User: My target is a death domain-containing protein: MPNKFNVRRGQDLSEIQLLQVAETLGQEWEQAAIYLKLSITDLDNIKAERQASVSMQKLKMLVLWKKQRPPGEATAQHLLSSLEDLKDLSCEARQILEEMMKE

The starting binder is a 72-residue minibinder: DEEDRERDERLLAIIEAFIKVVMRLYRLVRERERRADDERERREAQELMRILDKLLRFFLWIDDFLRRRLRR

Predicted starting complex, target first:
């Protein structure tokens, strides 16, 4: 049971869980950033970072999404819901998020 | 100055190398957790993943700090 003085709506994804999700994203990860409502400037900044691999860029994109969300609103359900209309979202990404929701 | 900037860029490369190592270690530990038939082995893998999570958060914080400093 959560702390009685704090109303919480599930647990926010940890950075490791965001890494797990990032590893499932393919070429659609930039489209995913748009569905997650990251600005074009944010995405450009992530892509312009020196020496960052694509795997690192995907992780940083999800970490930025989490940072922009209020506490309690960066859960697996929130992430999956934000991406529900992205047709090219990998099956692996949907599956891992659904598994994380079952905790 | 430029010497400070070059030092920060070298530090950033080192931190990002550490992040890559954590990412690879996490994959190995995650696979062991998925394959574990023994509850003790599964719990040990989960504890290692918690440790890696803390390291990842720390290294990401340092990465962000250095990048903010380099943008000045």

Where do they meet?

Model: Two binder helices lie across a largely helical site. Target I16, L19, M56 and L59 offer a hydrophobic surface, covered by binder residues including I19, M23, Y26, L56 and L60. Around it, target E15, E23, E49, R50, K60 and K67 form salt bridges with the binder. All structures and binding outcomes here are computational predictions, and none has been measured.

User: Does D63W in the binder reduce binding to the target?

Model: Yes, it sharply reduces predicted binding. D63, on binder helix 2, forms a salt bridge with target K60. Tryptophan removes that charge and adds a large ring, and the design has no reliable pose from which to read new contacts. The start remains the parent sequence, on which the next substitution is made.

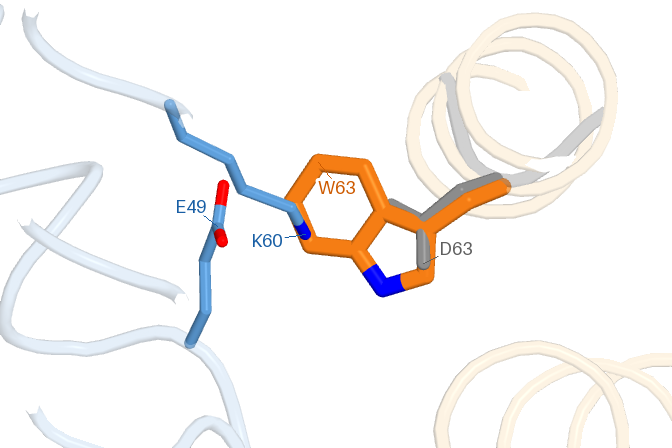
D63W is laid onto the starting pose near target E49 and K60, with the old side chain gray, the new one orange and target residues blue. In every panel, a dashed line is a polar contact in that particular model; the description keeps to bonds found in a majority of the models.

User: Does D53N make this a better or a worse binder?

Model: A worse binder, by prediction. Binder D53, on helix 2, hydrogen-bonds to the backbone of target E15 and I16 and rests against I16. Asparagine keeps these contacts and removes a negative charge near E15, so local contacts don't explain the loss. Elsewhere, binder E16 and K20 stop packing against target M56, and binder R27 against target E23, which may contribute. D53 stays.

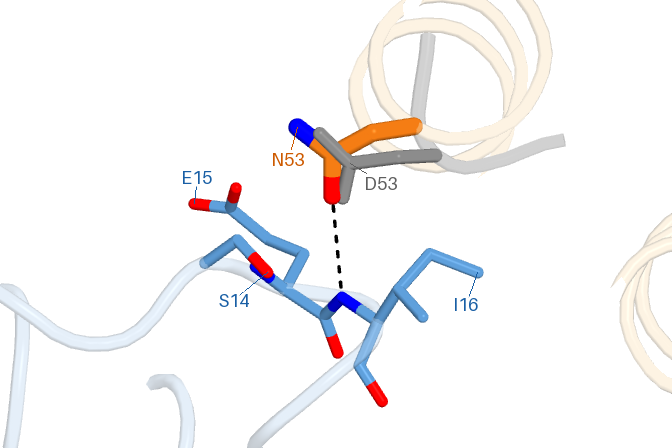
D53N is shown with target S14, E15 and I16.

User: What's the likely effect of D64Q?

Model: Likely a large loss in binding. Binder D64 pairs with target K67 from helix 2, and neutral glutamine cannot keep that salt bridge. This may be the cause, although the design cannot be placed with confidence. D64 is retained.

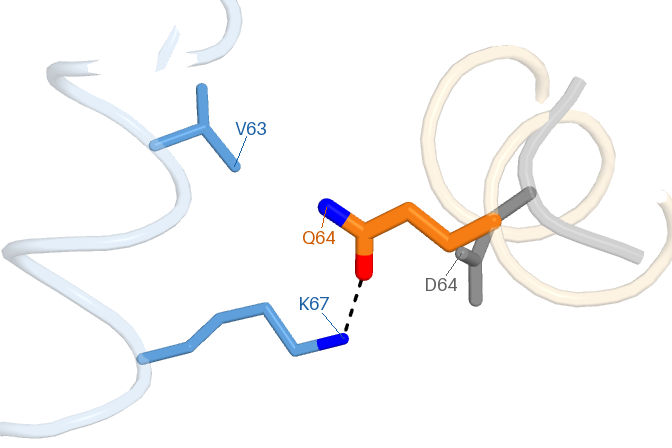
D64Q is shown with target V63 and K67.

User: Does D53R undermine what the parent sequence already does well?

Model: Yes, it is predicted to undermine it severely. Arginine might seem to complement target E15, but no dependable pose emerges. Its long side chain plausibly fits poorly where the short aspartate meets the target backbone, and it is dropped.

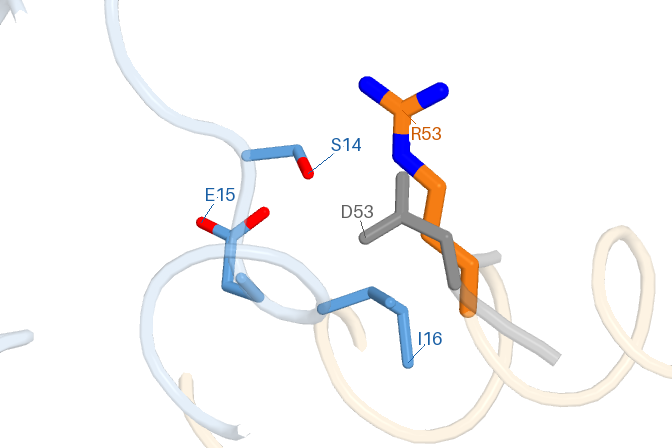
D53R appears beside target S14, E15 and I16.

User: Does the design with E16N and I19V hold the target more tightly?

Model: Seemingly not; its predicted grip loosens. On helix 1, binder E16 has a salt bridge to target K60 and packs against M56, whereas N16 only grazes target Q51, A52 and M56. Binder V19 still meets target M56, but binder K20 no longer does. Neither substitution can be blamed separately, and neither is kept.

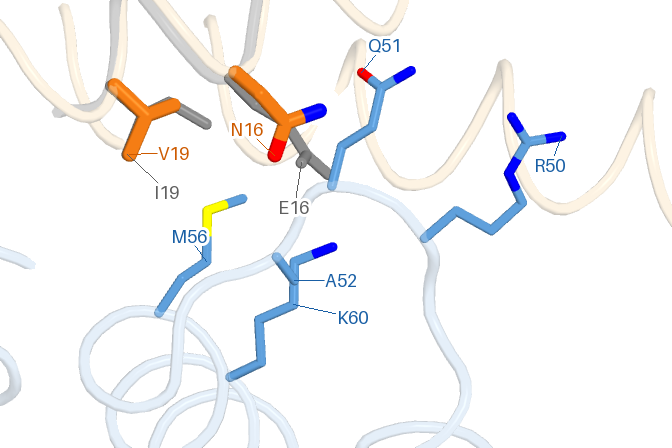
E16N and I19V are shown with target R50, Q51, A52, M56 and K60.

User: After R67Q, does the binder attach better than before?

Model: Yes, it is predicted to attach far better. Binder R67, on helix 2, makes a salt bridge with target E49 and a hydrogen bond to the backbone of target R50, but sits near the positive target K60. Glutamine keeps only the packing against E49, so relief of repulsion may outweigh the lost bonds. Binder M49 also gains contact with target I16, while binder Y26 loses its hydrogen bond to target Q20. This design becomes the parent sequence.

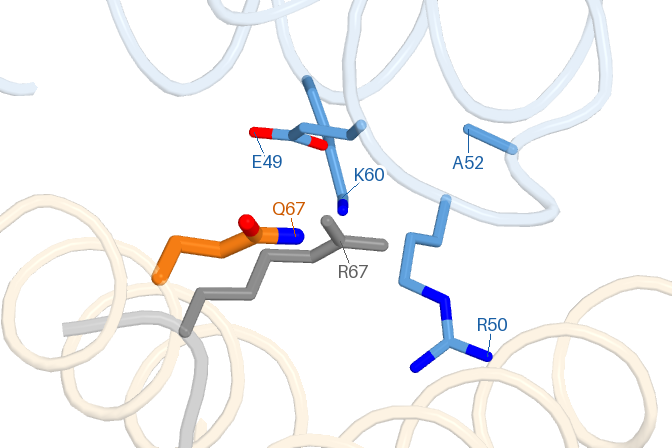
R67Q is shown with target E49, R50, A52 and K60.

User: Does E16D reduce binding?

Model: No, predicted binding holds about level. The shorter aspartate keeps the salt bridge to target K60, while giving up both the packing against target M56 and the unfavorable closeness to target E49. Those changes may offset each other. The parent sequence keeps E16.

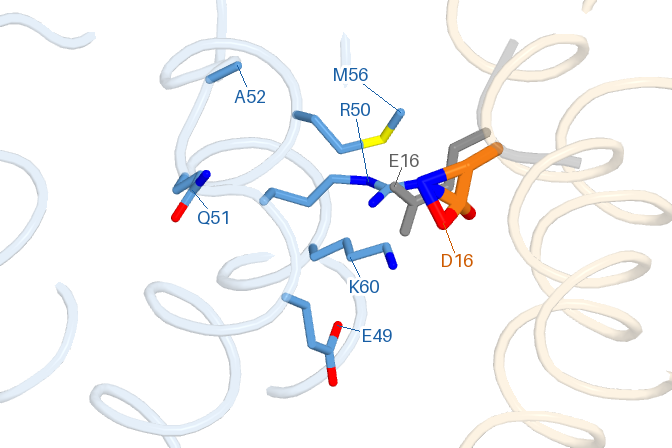
E16D appears among target E49, R50, Q51, A52, M56 and K60.

User: With Q67 in place, does D53N give a better or a worse binder?

Model: A far worse one, as modelled. Asparagine again preserves the backbone hydrogen bonds to target E15 and I16, but the pose shifts. Binder E16 loses its bridge to target K60, binder K20 leaves target M56, and binder R5 approaches the like-charged target R50. New packing by binder L12 and M23 apparently does not compensate, so D53 stays.

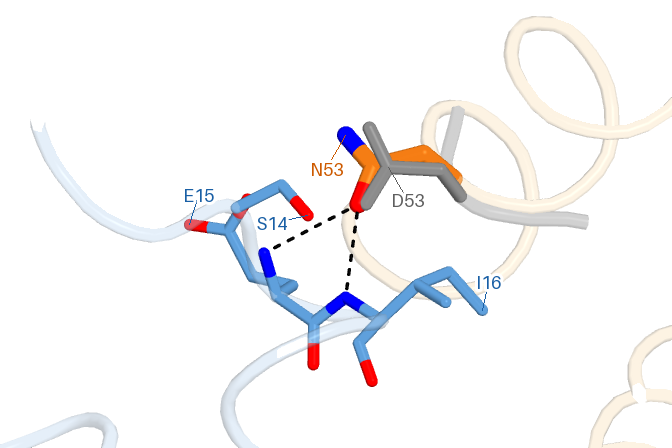
D53N is drawn with target S14, E15 and I16.

User: What's the likely effect of L56E together with R68A?

Model: Likely a large loss in binding. Binder L56, on helix 2, nestles against target E15, I16, L19 and L59, while binder R68 lies near the like-charged target K67. Putting a carboxylate into the leucine's mostly hydrophobic setting is the more plausible problem, but the substitutions come together and yield no trustworthy pose. Both are discarded.

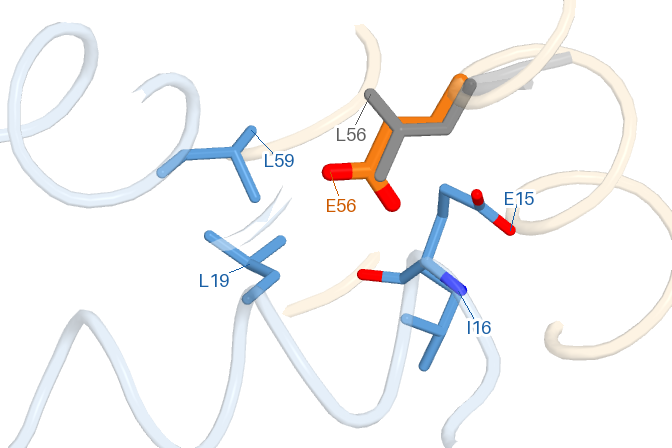
L56E is laid onto the parent sequence's pose near target E15, I16, L19 and L59.

User: Does R30S undermine what the parent sequence does well?

Model: Yes, computed binding falls steeply. Binder R30, on helix 1, forms a salt bridge with target E23, whereas serine makes no lasting target contact. Binder M49 also loses target I16. The position seems to need arginine's reach or charge, and R30 stays.

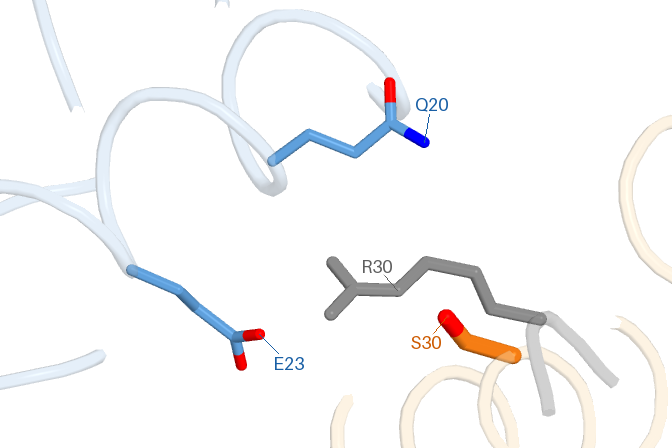
R30S is shown with target Q20 and E23.

User: Does the design with I19M and L56A hold on more tightly?

Model: Seemingly not; its modelled grip loosens. Binder M19 still lies against target M56, but A56 only brushes target I16, leaving the patch that leucine covers. The pose shifts, binder E16 trades its bridge with target K60 for a hydrogen bond to target S53, and binder L60 reaches target V63. Lost leucine packing is a reasonable explanation, though it is not isolated. Neither substitution carries forward.

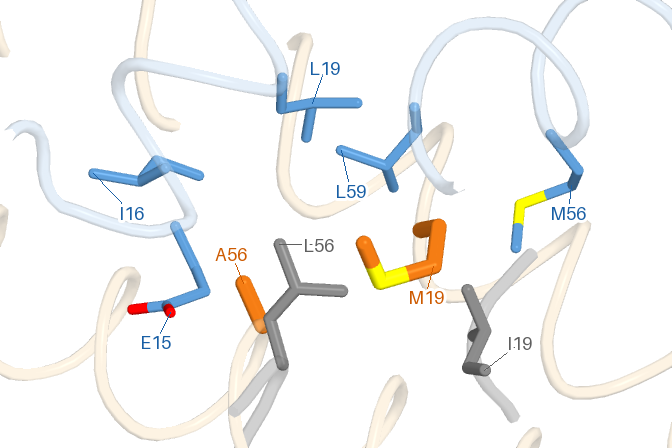
L56A and I19M are shown with target E15, I16, L19, M56 and L59.

User: After L52F, does the binder attach better?

Model: No, it is expected to attach far less well. At this helix 2 position, leucine and phenylalanine both just skim target I16, so their own contacts don't explain the drop. Binder M49 loses its packing against I16, perhaps because the ring disturbs its neighbors. L52 stays.

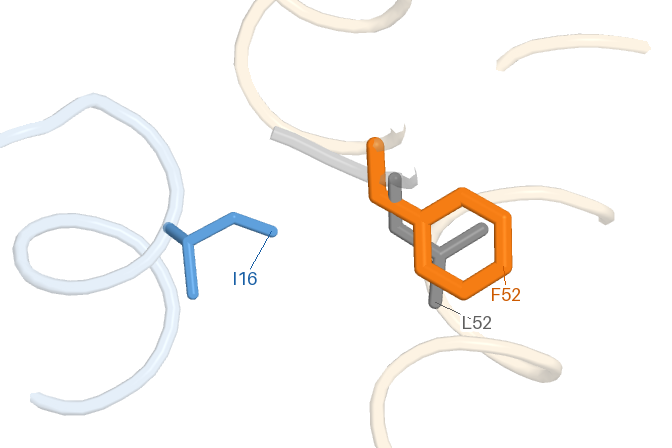
L52F appears beside target I16.

User: Does combining Q46R with D53N reduce binding?

Model: Yes, predicted binding is greatly reduced. Binder position 46, on helix 2, has no stable target contact with either side chain, and N53 keeps the backbone hydrogen bonds. Binder M49 loses target I16, and binder R5 nears target R50. D53N alone also does poorly in this parent sequence, so Q46R need not be responsible. Neither is adopted.

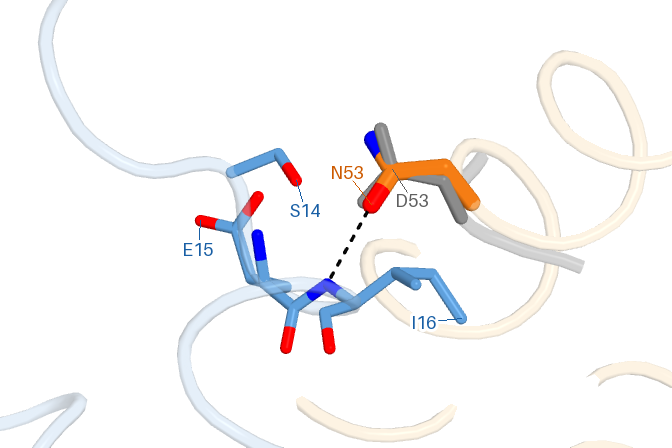
D53N appears with target S14, E15 and I16.

User: Does D63W make the parent sequence carrying Q67 a better or a worse binder?

Model: A better binder, by prediction. Here binder D63 bridges to target K60 but lies near the negative target E49. Tryptophan instead hydrogen-bonds to E49 and packs against target A52, M56 and K60. The pose shifts, bringing binder E9 against target Q51 and binder L12 against target R50, while binder E16 loses its salt bridge.

The earlier D63W design differs only in having R67, so the benefit depends on Q67, one helical turn away. Glutamine may leave room for the ring, or arginine may need D63 to balance its charge. W63 joins the parent sequence.

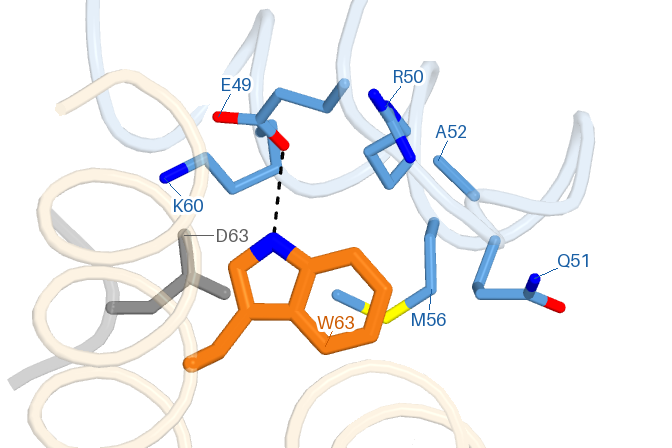
D63W is shown among target E49, R50, Q51, A52, M56 and K60.

User: What's the likely effect of L60V?

Model: Likely a large loss in binding. Binder L60, on helix 2, rests against target E15, while the shorter valine only grazes target L59. Binder W63 also loses its packing against target K60. Leucine's reach, and perhaps its greater preference for helices, may support this stretch, so L60 stays.

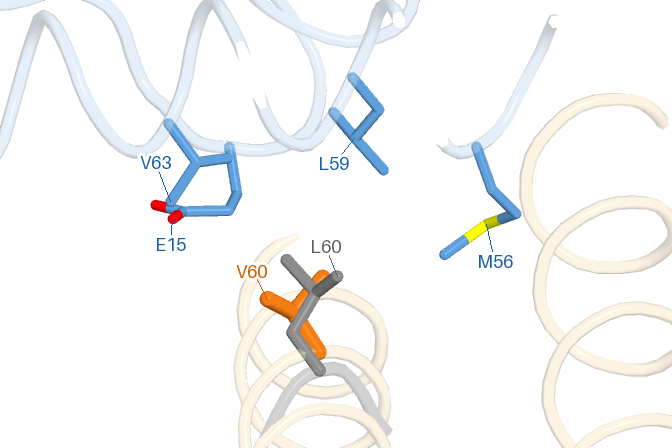
L60V is shown with target E15, M56, L59 and V63.

User: Does W63F undermine what the parent sequence does well?

Model: Yes, and the predicted loss is large. Phenylalanine still touches target M56, but loses target A52 and K60 and has no ring NH to donate a hydrogen bond to target E49. Binder L12 and L70 also lose target R50. An aromatic ring alone appears insufficient, and W63 is retained.

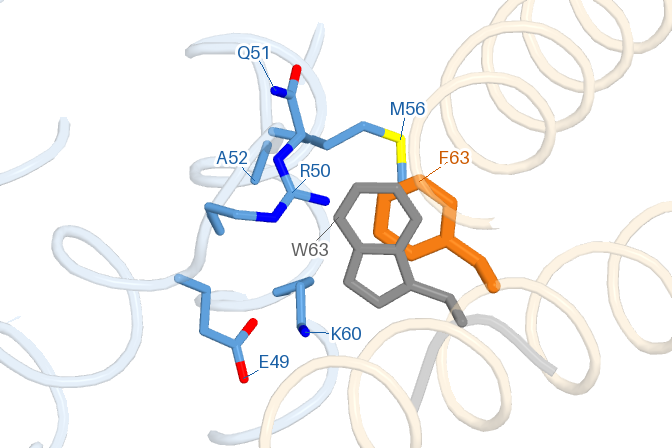
W63F appears among target E49, R50, Q51, A52, M56 and K60.

User: Does the binder hold on more tightly with R50Q in its own chain?

Model: Seemingly not; its computed grip stays similar. Neither arginine nor glutamine at this helix 2 position keeps a steady contact with the target, which fits the lack of change. The parent sequence stays as it is.

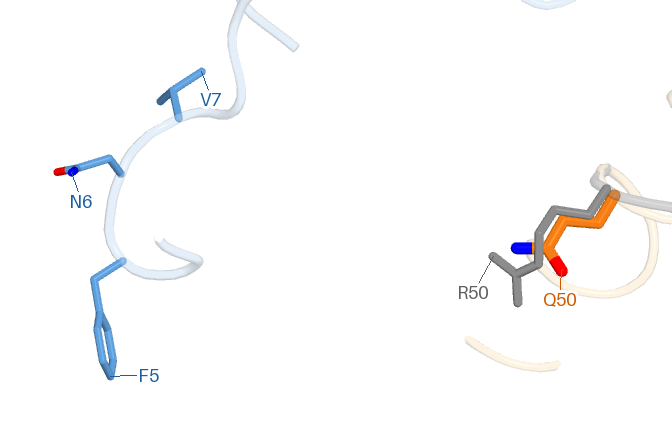
Binder R50Q is shown with target F5, N6 and V7.

User: After M23L and D53N together, does the binder attach better?

Model: Yes, it is predicted to attach better. On helix 1, binder M23 packs against target L19 and Q20, while L23 meets target L19 and E23. Binder N53 keeps the backbone hydrogen bonds, sheds the negative charge near target E15 and adds a hydrogen bond to that residue. Neither substitution is tested alone alongside W63, so the credit cannot be divided. Both enter the parent sequence.

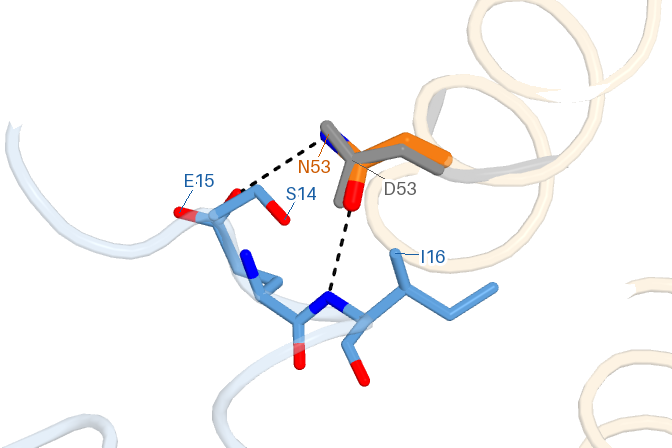
D53N is shown beside target S14, E15 and I16.

User: Which design is best overall?

Model: The one carrying M23L, D53N, D63W and R67Q. It is predicted to bind far better than the start, with a confidently modelled interface.

Its sequence is: DEEDRERDERLLAIIEAFIKVVLRLYRLVRERERRADDERERREAQELMRILNKLLRFFLWIWDFLQRRLRR

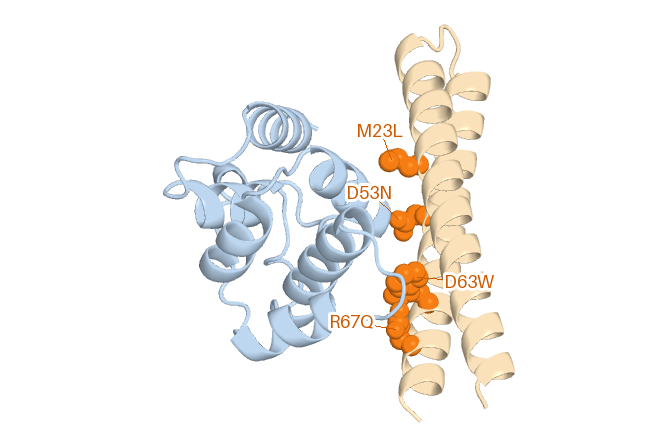
The whole final complex is shown with the target pale blue, the binder pale orange and the side chains that differ from the start as orange spheres.

User: What does this target want from a binder?

Model: The predictions favor a hydrophobic center, with binder I19, L23, Y26 and L56 covering target I16, L19 and M56, and binder L60 against target E15. Near target E49 and K60, they favor neutral glutamine at binder position 67 and, with that in place, tryptophan at 63 for both packing and a hydrogen bond.

At the edges, they favor keeping binder R30 and D64, whose salt bridges in the final design go to target E103 and K60 respectively. Binder position 53 suits a short polar side chain that bonds to the target backbone, with asparagine favored over aspartate only in the design that also has L23 and W63.

They disfavor arginine at binder position 53, serine at 30, glutamine at 64, valine at 60, and phenylalanine at 52 or in place of W63. Charging or shrinking L56 also looks unfavorable, though that evidence comes from paired substitutions. Because a substitution's predicted effect can reverse when its neighbors change, each preference is best judged in the sequence that will carry it.